# Side-chain swaps in a minibinder against an ArsR family regulator

The target is an ArsR family DNA-binding transcriptional regulator from Microbacteriaceae.

Target sequence: MNSFAVLADPVRRRMVELLSEAEAPAGRIGAVVMAEFGIGQPAVSNQLRVLREAEIVSAERQGSQRIYRIVPGALDDIAAWVDRYGRLWSQRLDALETELARESSGGHGSARPDGGR

Starting binder: SLEEEIEAIREFQRELREASSEVQTERRAGRLSPEALRRFLDKVAEAMEEFSEEHIEEFIRTWLAER

Modelled complex:
């Protein structure tokens, strides 16, 4: 499930941004990220491969070029993960805050008798 | 303080959810802006690193154990 961990890399995030605007050959993607991040062509190819293996982008041959695009549904899959992440932790944090509030509420009928010795 | 850390995690989760919702709304309308996508992907990266499930679980466990 940590296939989305590939998005921790800012170059890969920039590639996803570019491809969300329009599908493109590797050279166009490369020109932008090489200029912005100072990386070379082998690194561009490697980053696209990582995104393809994570199924966030795909490549299709169109004539003599390979055209990269966002996998349909990839952004939906990330959003679904975000929803699960939020529900899980909202429940756990609510429970923690409730426990903290109970410990902070003094003077209730269950007050500690030994505190008055 | 623990309350401040809980609020930081809740604020992050609100921001992540809002960024995700904005992207999904714009995608369904056929008009996803680069700024919305960038904000979302940046928040996803934070969720994989600084606010990872493992880091949040360790935070909660440590605080419960120290009470």
């Amino acid at each position: 499930m940590n296939s989305f961990a590939v998005l921790a890399d800012p170059v890969r995030r920039r590639m996803v941004e570019l491809l969300s605007e329009a599908e493109a050959p590797a050279g166009r993607i490369g020109a932008v990220v090489m200029a912005e991040f100072g990386i070379g062509q082998p690194a561009v190819s490697n980053q696209l491969r990582v995104l393809r293996e994570a199924e966030i982008v795909s490549a299709e041959r169109q004539g003599s070029q390979r055209i990269y695009r966002i996998v349909p549904g990839a952004l939906d899959d990330i959003a679904a993960w975000v929803d699960r992440y939020g529900r899980l932790w909202s429940q756990r944090l609510d429970a923690l805050e409730t426990e903290l509030a109970r410990e902070s509420s003094g003077g209730h009928g269950s007050a500690r008798p030994d505190g008055g010795r | 303080s623990l309350e401040e850390e809980i609020e930081a995690i809740r604020e992050f989760q609100r921001e992540l959810r809002e960024a995700s919702s904005e992207v999904q709304t714009e995608r369904r309308a056929g008009r996803l802006s680069p700024e919305a996508l960038r904000r979302f992907l940046d928040k996803v990266a934070e969720a994989m690193e600084e606010f990872s499930e493992e880091h949040i679980e360790e935070f909660i466990r440590t605080w419960l154990a120290e009470r």

All structures here are modelled, so read every binding effect as a prediction rather than a measurement.

## A45P

The A45P mutant's predicted engagement with the target fades sharply. Binder Ala45, in helix 2, rests against target Arg13, and proline keeps that contact. However, binder Asp42 loses its salt bridge to the same arginine, and binder Gln24 its hydrogen bond to target Asp76. Proline cannot donate a backbone hydrogen bond, so it plausibly distorts the helix. The starting design remains the running best.

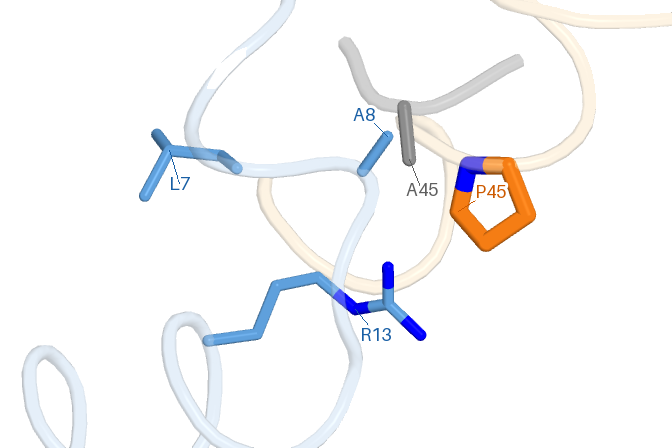
A45P near target Leu7, Ala8 and Arg13, with the old side chain gray, the new one orange and target residues blue. Dashes in these pictures mark polar contacts in a single prediction; only those that persist from model to model count as bonds in the text.

## R27M, L41A and R67L

One would expect this mutant to bind far more weakly than the running best. In binder helix 1, Met27 still touches target Leu75 but cannot replace arginine's salt bridge to Asp76. In helix 2, Ala41 keeps target Arg13 but falls short of Val16. The binder's terminal Leu67 lies against target Glu99 and Glu103, giving up a salt bridge to the latter. Lost charge pairing and thinner packing could both contribute, and the swaps are dropped.

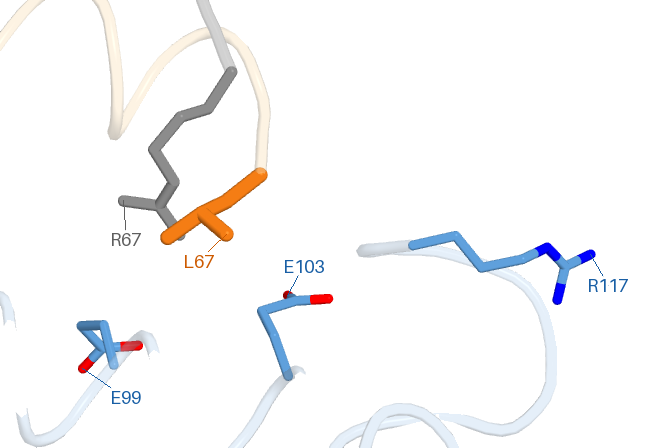
R67L with target Glu99, Glu103 and Arg117.

## F40I

If F40I is made, the binder is predicted to bind much worse. Phe40, in binder helix 2, lies against the hydrophobic target residues Ile78 and Val82. The mutant cannot be placed reliably on the target, so its contacts are unknown. Isoleucine is also greasy, but smaller and branched near the backbone, which suggests that size or shape matters here. Phe40 stays.

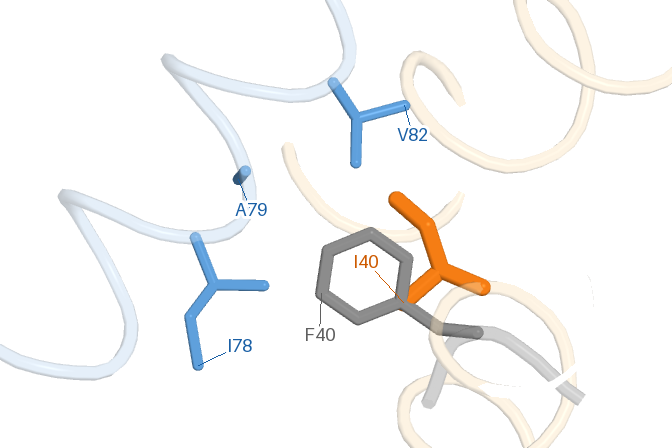
F40I with target Ile78, Ala79 and Val82.

## L2Y, A47L and R67Q

Set this mutant against the running best, and the running best has a large advantage in computed binding. Before the swaps, binder Leu2 touches target Leu100, binder Ala47 fits against target Trp81 and Tyr85, and binder Arg67 pairs with target Glu103. No dependable complex emerges afterward. Leucine might crowd the aromatic rings beside position 47, but its effect cannot be separated from the changes at the chain ends.

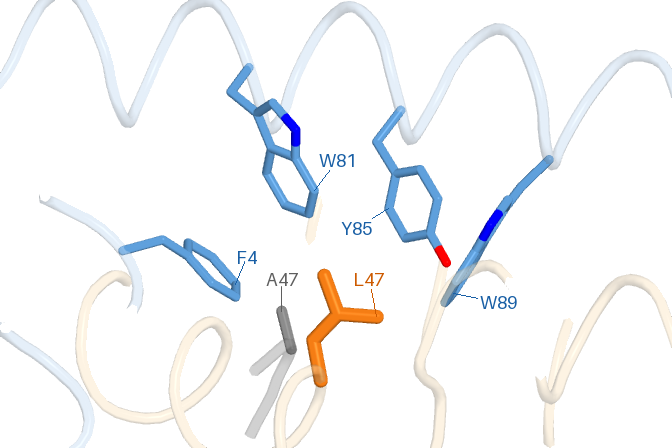
A47L with target Phe4, Trp81, Tyr85 and Trp89.

## L16A, F51M and E57L

The binder with these swaps should, by prediction, bind far less avidly than the running best. Binder Leu16 covers target Val82 and Tyr85, and the backbone of binder loop residue Phe51 hydrogen-bonds to that tyrosine. Glu57, in binder helix 3, meets target Trp89 and pairs with Arg92. The mutant's placement is uncertain, so lost hydrophobic bulk and lost charge are only candidate explanations.

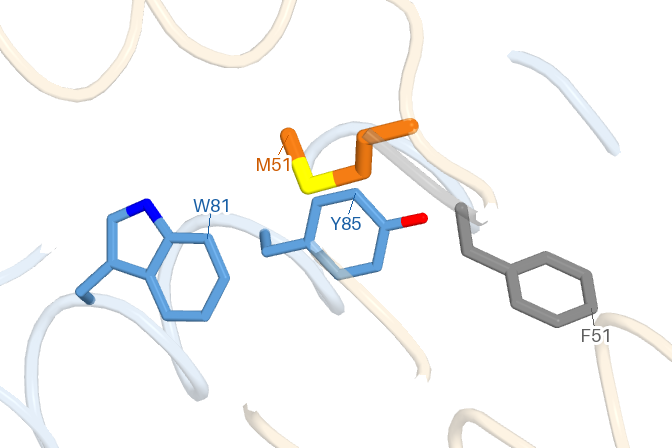
F51M with target Trp81 and Tyr85.

## P34R

Here's the takeaway for P34R: predicted binding improves. Pro34, near the start of binder helix 2, leans on target Glu21. Arginine instead forms a salt bridge with target Glu17, although it also approaches the positive target Arg14. The favorable pairing presumably outweighs that repulsion. This mutant becomes the running best.

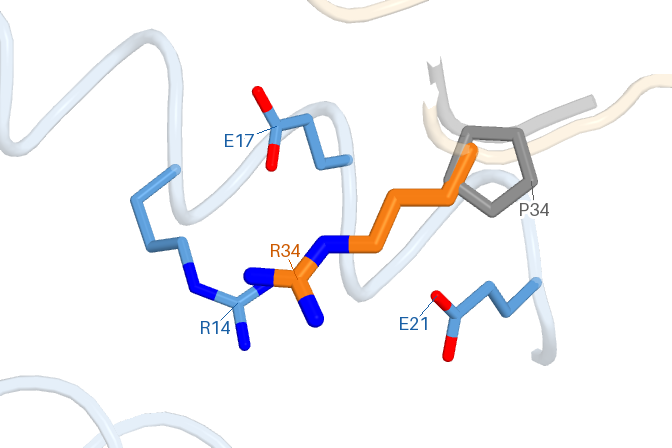
P34R with target Arg14, Glu17 and Glu21.

## F12Y, L37A and R67K

This mutant's modelled engagement drops steeply. Binder Phe12, in helix 1, sits against target Tyr85, whereas Tyr12 finds no lasting partner. Binder Leu37 contacts target Glu17 and Leu75, but alanine only grazes Glu17 and Ser20. Binder Lys67 keeps a positive charge yet loses the salt bridge to target Glu103. Every swapped site loosens, so none can take the blame alone.

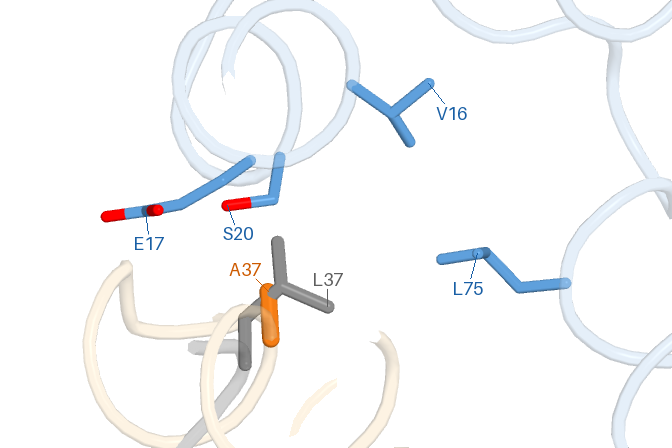
L37A with target Val16, Glu17, Ser20 and Leu75.

## A47W, E49T and E57V

Expect this mutant to hold the target much more weakly than the running best. Beforehand, binder Ala47 meets target Trp81 and Tyr85, binder Glu49 meets target Ala8, and binder Glu57 meets target Trp89. The new arrangement is too uncertain to interpret. Tryptophan may be too large for the alanine's space, and threonine and valine both tend to form helices less readily than glutamate.

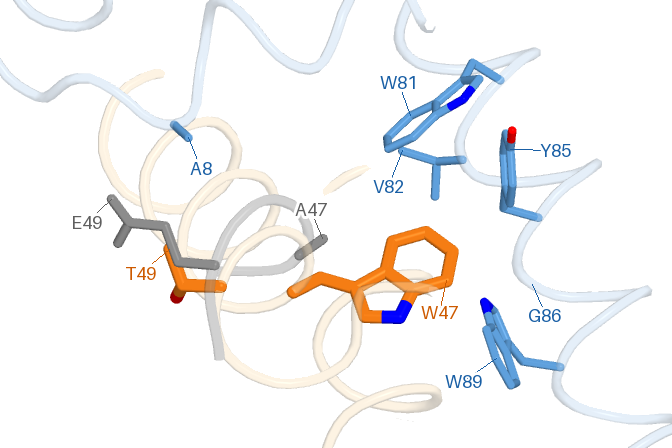
A47W and E49T with target Ala8, Trp81, Tyr85 and Trp89.

## R27L, E49M and E53G

Make these swaps and predicted binding gets far worse. Leucine cannot reproduce binder Arg27's salt bridge to target Asp76, and methionine replaces the glutamate beside target Ala8. Glycine removes a side chain that rests on target Tyr85 and Trp89, and may also loosen binder helix 3. Without a trustworthy model of the complex, the cause stays open.

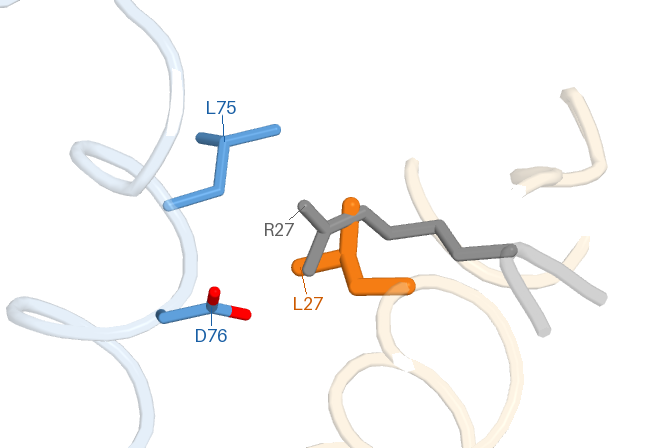
R27L with target Leu75 and Asp76.

## Q24Y, M48N and E57P

In computed binding, the running best beats this mutant by a wide margin. Binder Gln24 touches target Ala79, binder Met48 spans target Asn2, Phe4, Ala5 and Trp81, and binder Glu57 touches target Trp89. The mutant has no reliable bound arrangement. Polar asparagine on a mostly hydrophobic patch and proline within helix 3 are both reasonable suspects.

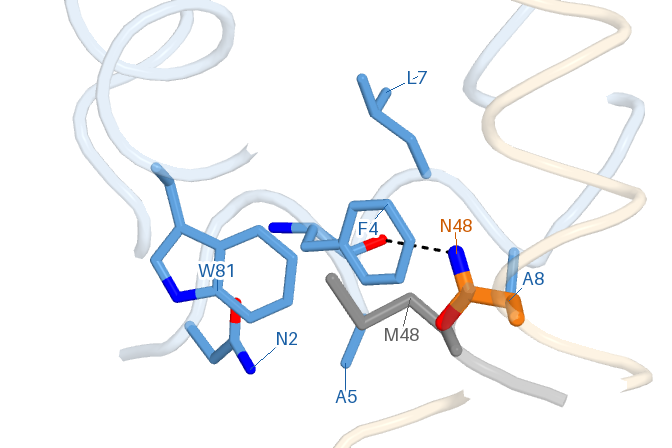
M48N with target Asn2, Phe4, Ala5 and Trp81.

## F12I, L32E and R38Q

This binder is expected to bind much less avidly than the running best. The swaps remove the ring facing target Tyr85, put a charge on a binder loop residue that skims target Leu75, and neutralize binder Arg38, a salt-bridge partner of target Glu17. Any of these might hurt, but the mutant's position is too doubtful to show which.

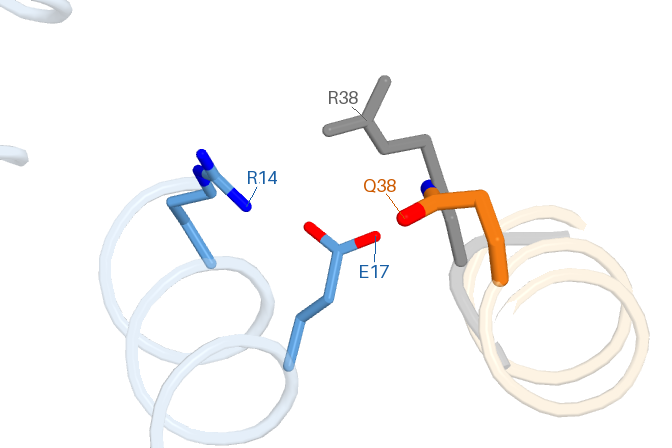
R38Q with target Arg14 and Glu17.

## S20K, Q24M and F51Y

The takeaway for this trio is that modelled binding improves. In binder helix 1, Ser20 touches target Val82, while the longer Lys20 also reaches Ala79 and forms a salt bridge with Asp83. Binder Met24 keeps the contact with target Ala79, and binder Tyr51 keeps the backbone hydrogen bond to target Tyr85. Elsewhere, binder Arg34 gains packing against target Glu17 and Leu18, while binder Val44 leaves target Leu7.

Lysine offers an appealing explanation, with its hydrocarbon stem on nonpolar residues and its charged tip at an acid, but no mutant isolates it. All three swaps enter the running best.

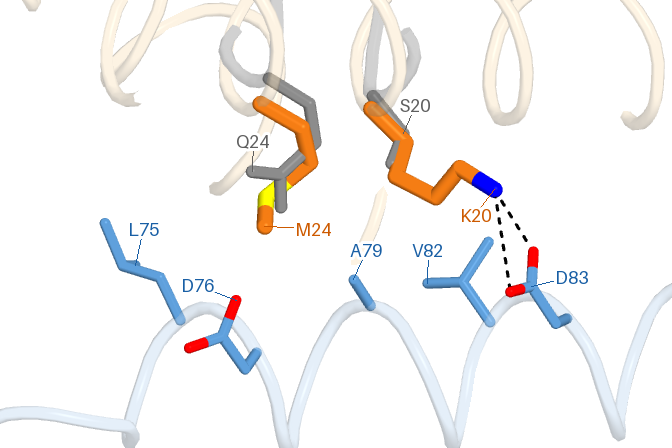
S20K and Q24M with target Asp76, Ala79, Val82 and Asp83.

## F12R

The F12R mutant's predicted engagement weakens. Binder Phe12 loses its contact with target Tyr85, and arginine settles on nothing in return. Farther away, binder Arg34 trades packing against target Glu17 and Leu18 for a salt bridge with Glu21. Since tyrosine also fails to hold the contact at position 12, a plain nonpolar ring seems to suit it. Phe12 stays.

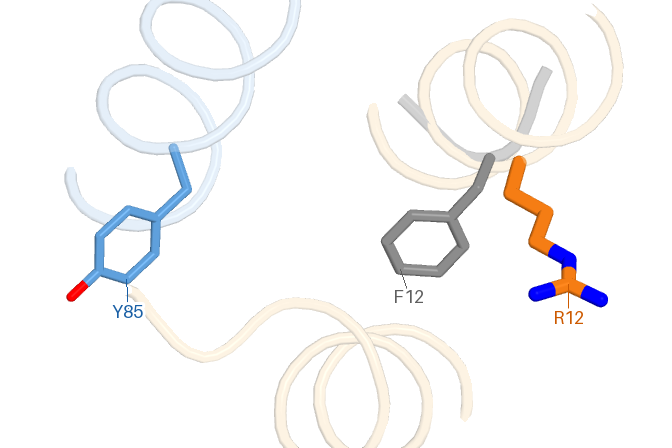
F12R with target Tyr85.

## E53P

One would expect E53P to bind about as tightly as the running best. Binder Glu53 lies against target Leu88 and Trp89, whereas proline touches Tyr85. This position is at the beginning of helix 3, where proline is generally easier to accommodate, which may explain the contrast with A45P. The swap is not carried forward.

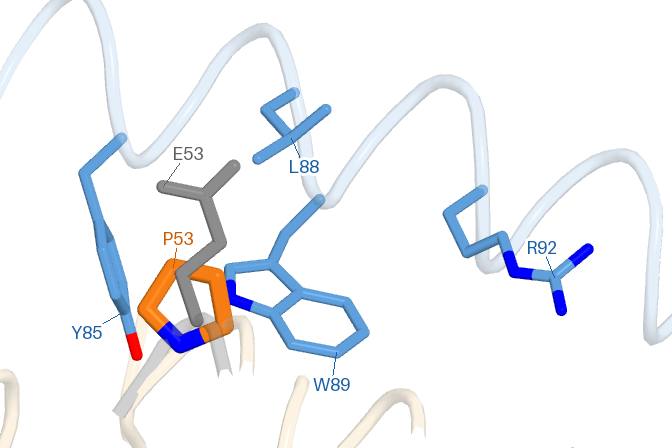
E53P with target Tyr85, Leu88, Trp89 and Arg92.

## M24R, Y51H and I56P

With these swaps, the binder is predicted to bind far worse. Binder Arg24 gives up methionine's contact with target Ala79 and finds no stable replacement. Binder His51 touches target Trp89 but loses the backbone hydrogen bond to Tyr85. At binder position 56, contact shifts from target Trp89 to Arg92. Proline may disturb helix 3 and the preceding loop, though the other swaps could matter as much.

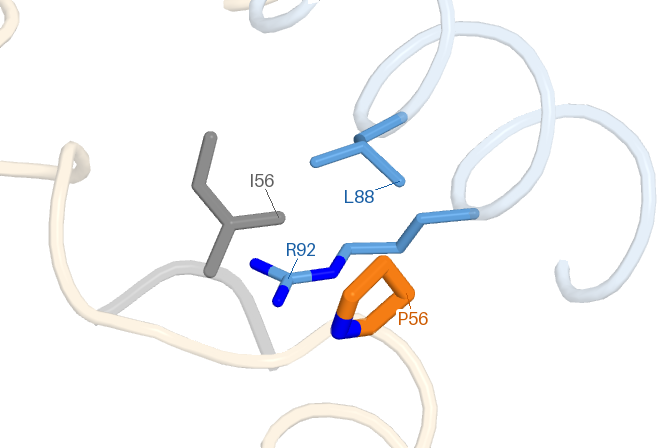
I56P with target Leu88 and Arg92, with the old binder laid onto the new pose.

## Q13L, M48V and E49T

This mutant versus the running best: the predicted binding advantage goes to the mutant. Binder Gln13 only brushes target Tyr85, Gly86 and Trp89, while Leu13 settles against both aromatic rings. Binder Val48 keeps target Ala5 and Trp81 and exchanges Phe4 for Ala8, which binder Thr49 now scarcely reaches. Binder Val44 also regains target Leu7, although binder Ile6 loses target Leu96.

A better hydrophobic fit is a plausible reason, but the credit belongs to the set. All three swaps join the running best.

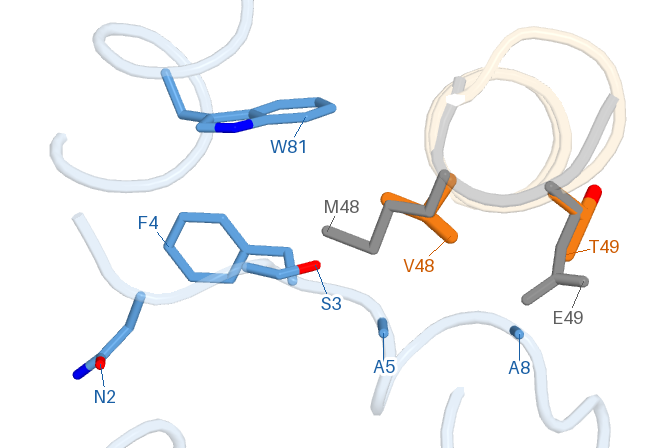
M48V and E49T with target Phe4, Ala5, Ala8 and Trp81.

## L2W, L37F and F40W

This binder is expected to bind about as avidly as the running best. Binder Trp2 loses leucine's hold on target Leu100. Binder Phe37 extends from target Glu17 to Val16, Ser20 and Leu75. Binder Trp40 keeps target Ile78 and adds Leu75 and Ala79, but leaves Val82. Gains and losses may cancel, and the swaps are not kept.

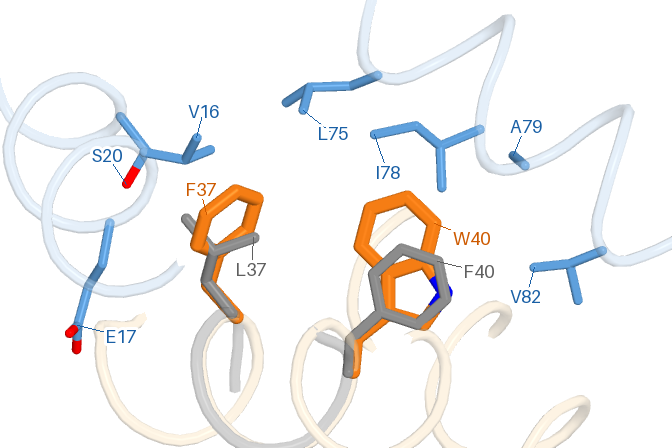
L37F and F40W with target Val16, Glu17, Leu75, Ile78 and Val82.

## The overall best design

The best design carries Q13L, S20K, Q24M, P34R, M48V, E49T and F51Y. It is predicted to bind far better than the start, and its interface is modelled with confidence.

Final binder: SLEEEIEAIREFLRELREAKSEVMTERRAGRLSREALRRFLDKVAEAVTEYSEEHIEEFIRTWLAER

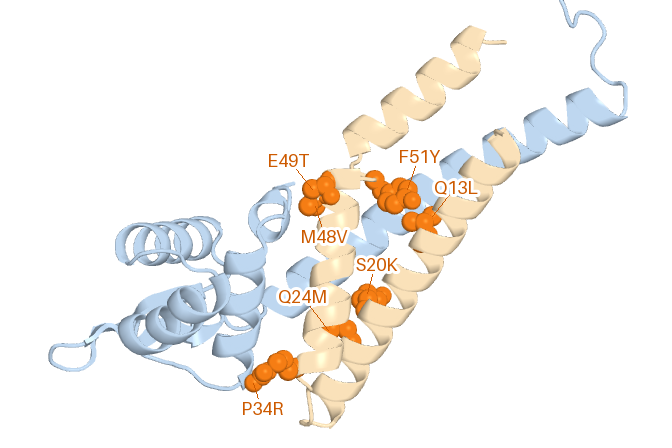
The final complex, with the target pale blue, the binder pale orange and side chains that differ from the start as orange spheres.

## What this target wants from a binder

The predictions favor a hydrophobic center over target Ile78, Trp81, Val82, Tyr85 and Trp89. The binder covers it with Phe12, Leu13 and Leu16 from helix 1, Phe40, Val44, Ala47 and Val48 from helix 2, and Ile56 from helix 3. Single swaps support phenylalanine at 12 and 40, though tryptophan at 40 is tolerated in combination. The case for a small residue at 47 and nonpolar ones at 13 and 48 rests on grouped swaps. An aromatic phenylalanine or tyrosine at 51 preserves the backbone hydrogen bond to target Tyr85.

Around that center, the models favor complementary charges. Binder Arg10 pairs with target Asp94 and Glu97, binder Lys20 with target Asp83, binder Arg27 with target Asp76, and binder Asp42 with target Arg13. Positions 10 and 42 are untested. Arginine at 34 is the only gain shown by a lone swap, although its salt bridge to target Glu17 is absent from the final model.

The predictions argue against proline inside the binding helices, a charge at position 12, and combinations that trim Leu16, Leu37 or Leu41 to alanine or remove Arg27. Extra bulk is no guarantee either, since larger rings can touch more of the target while leaving predicted binding unchanged.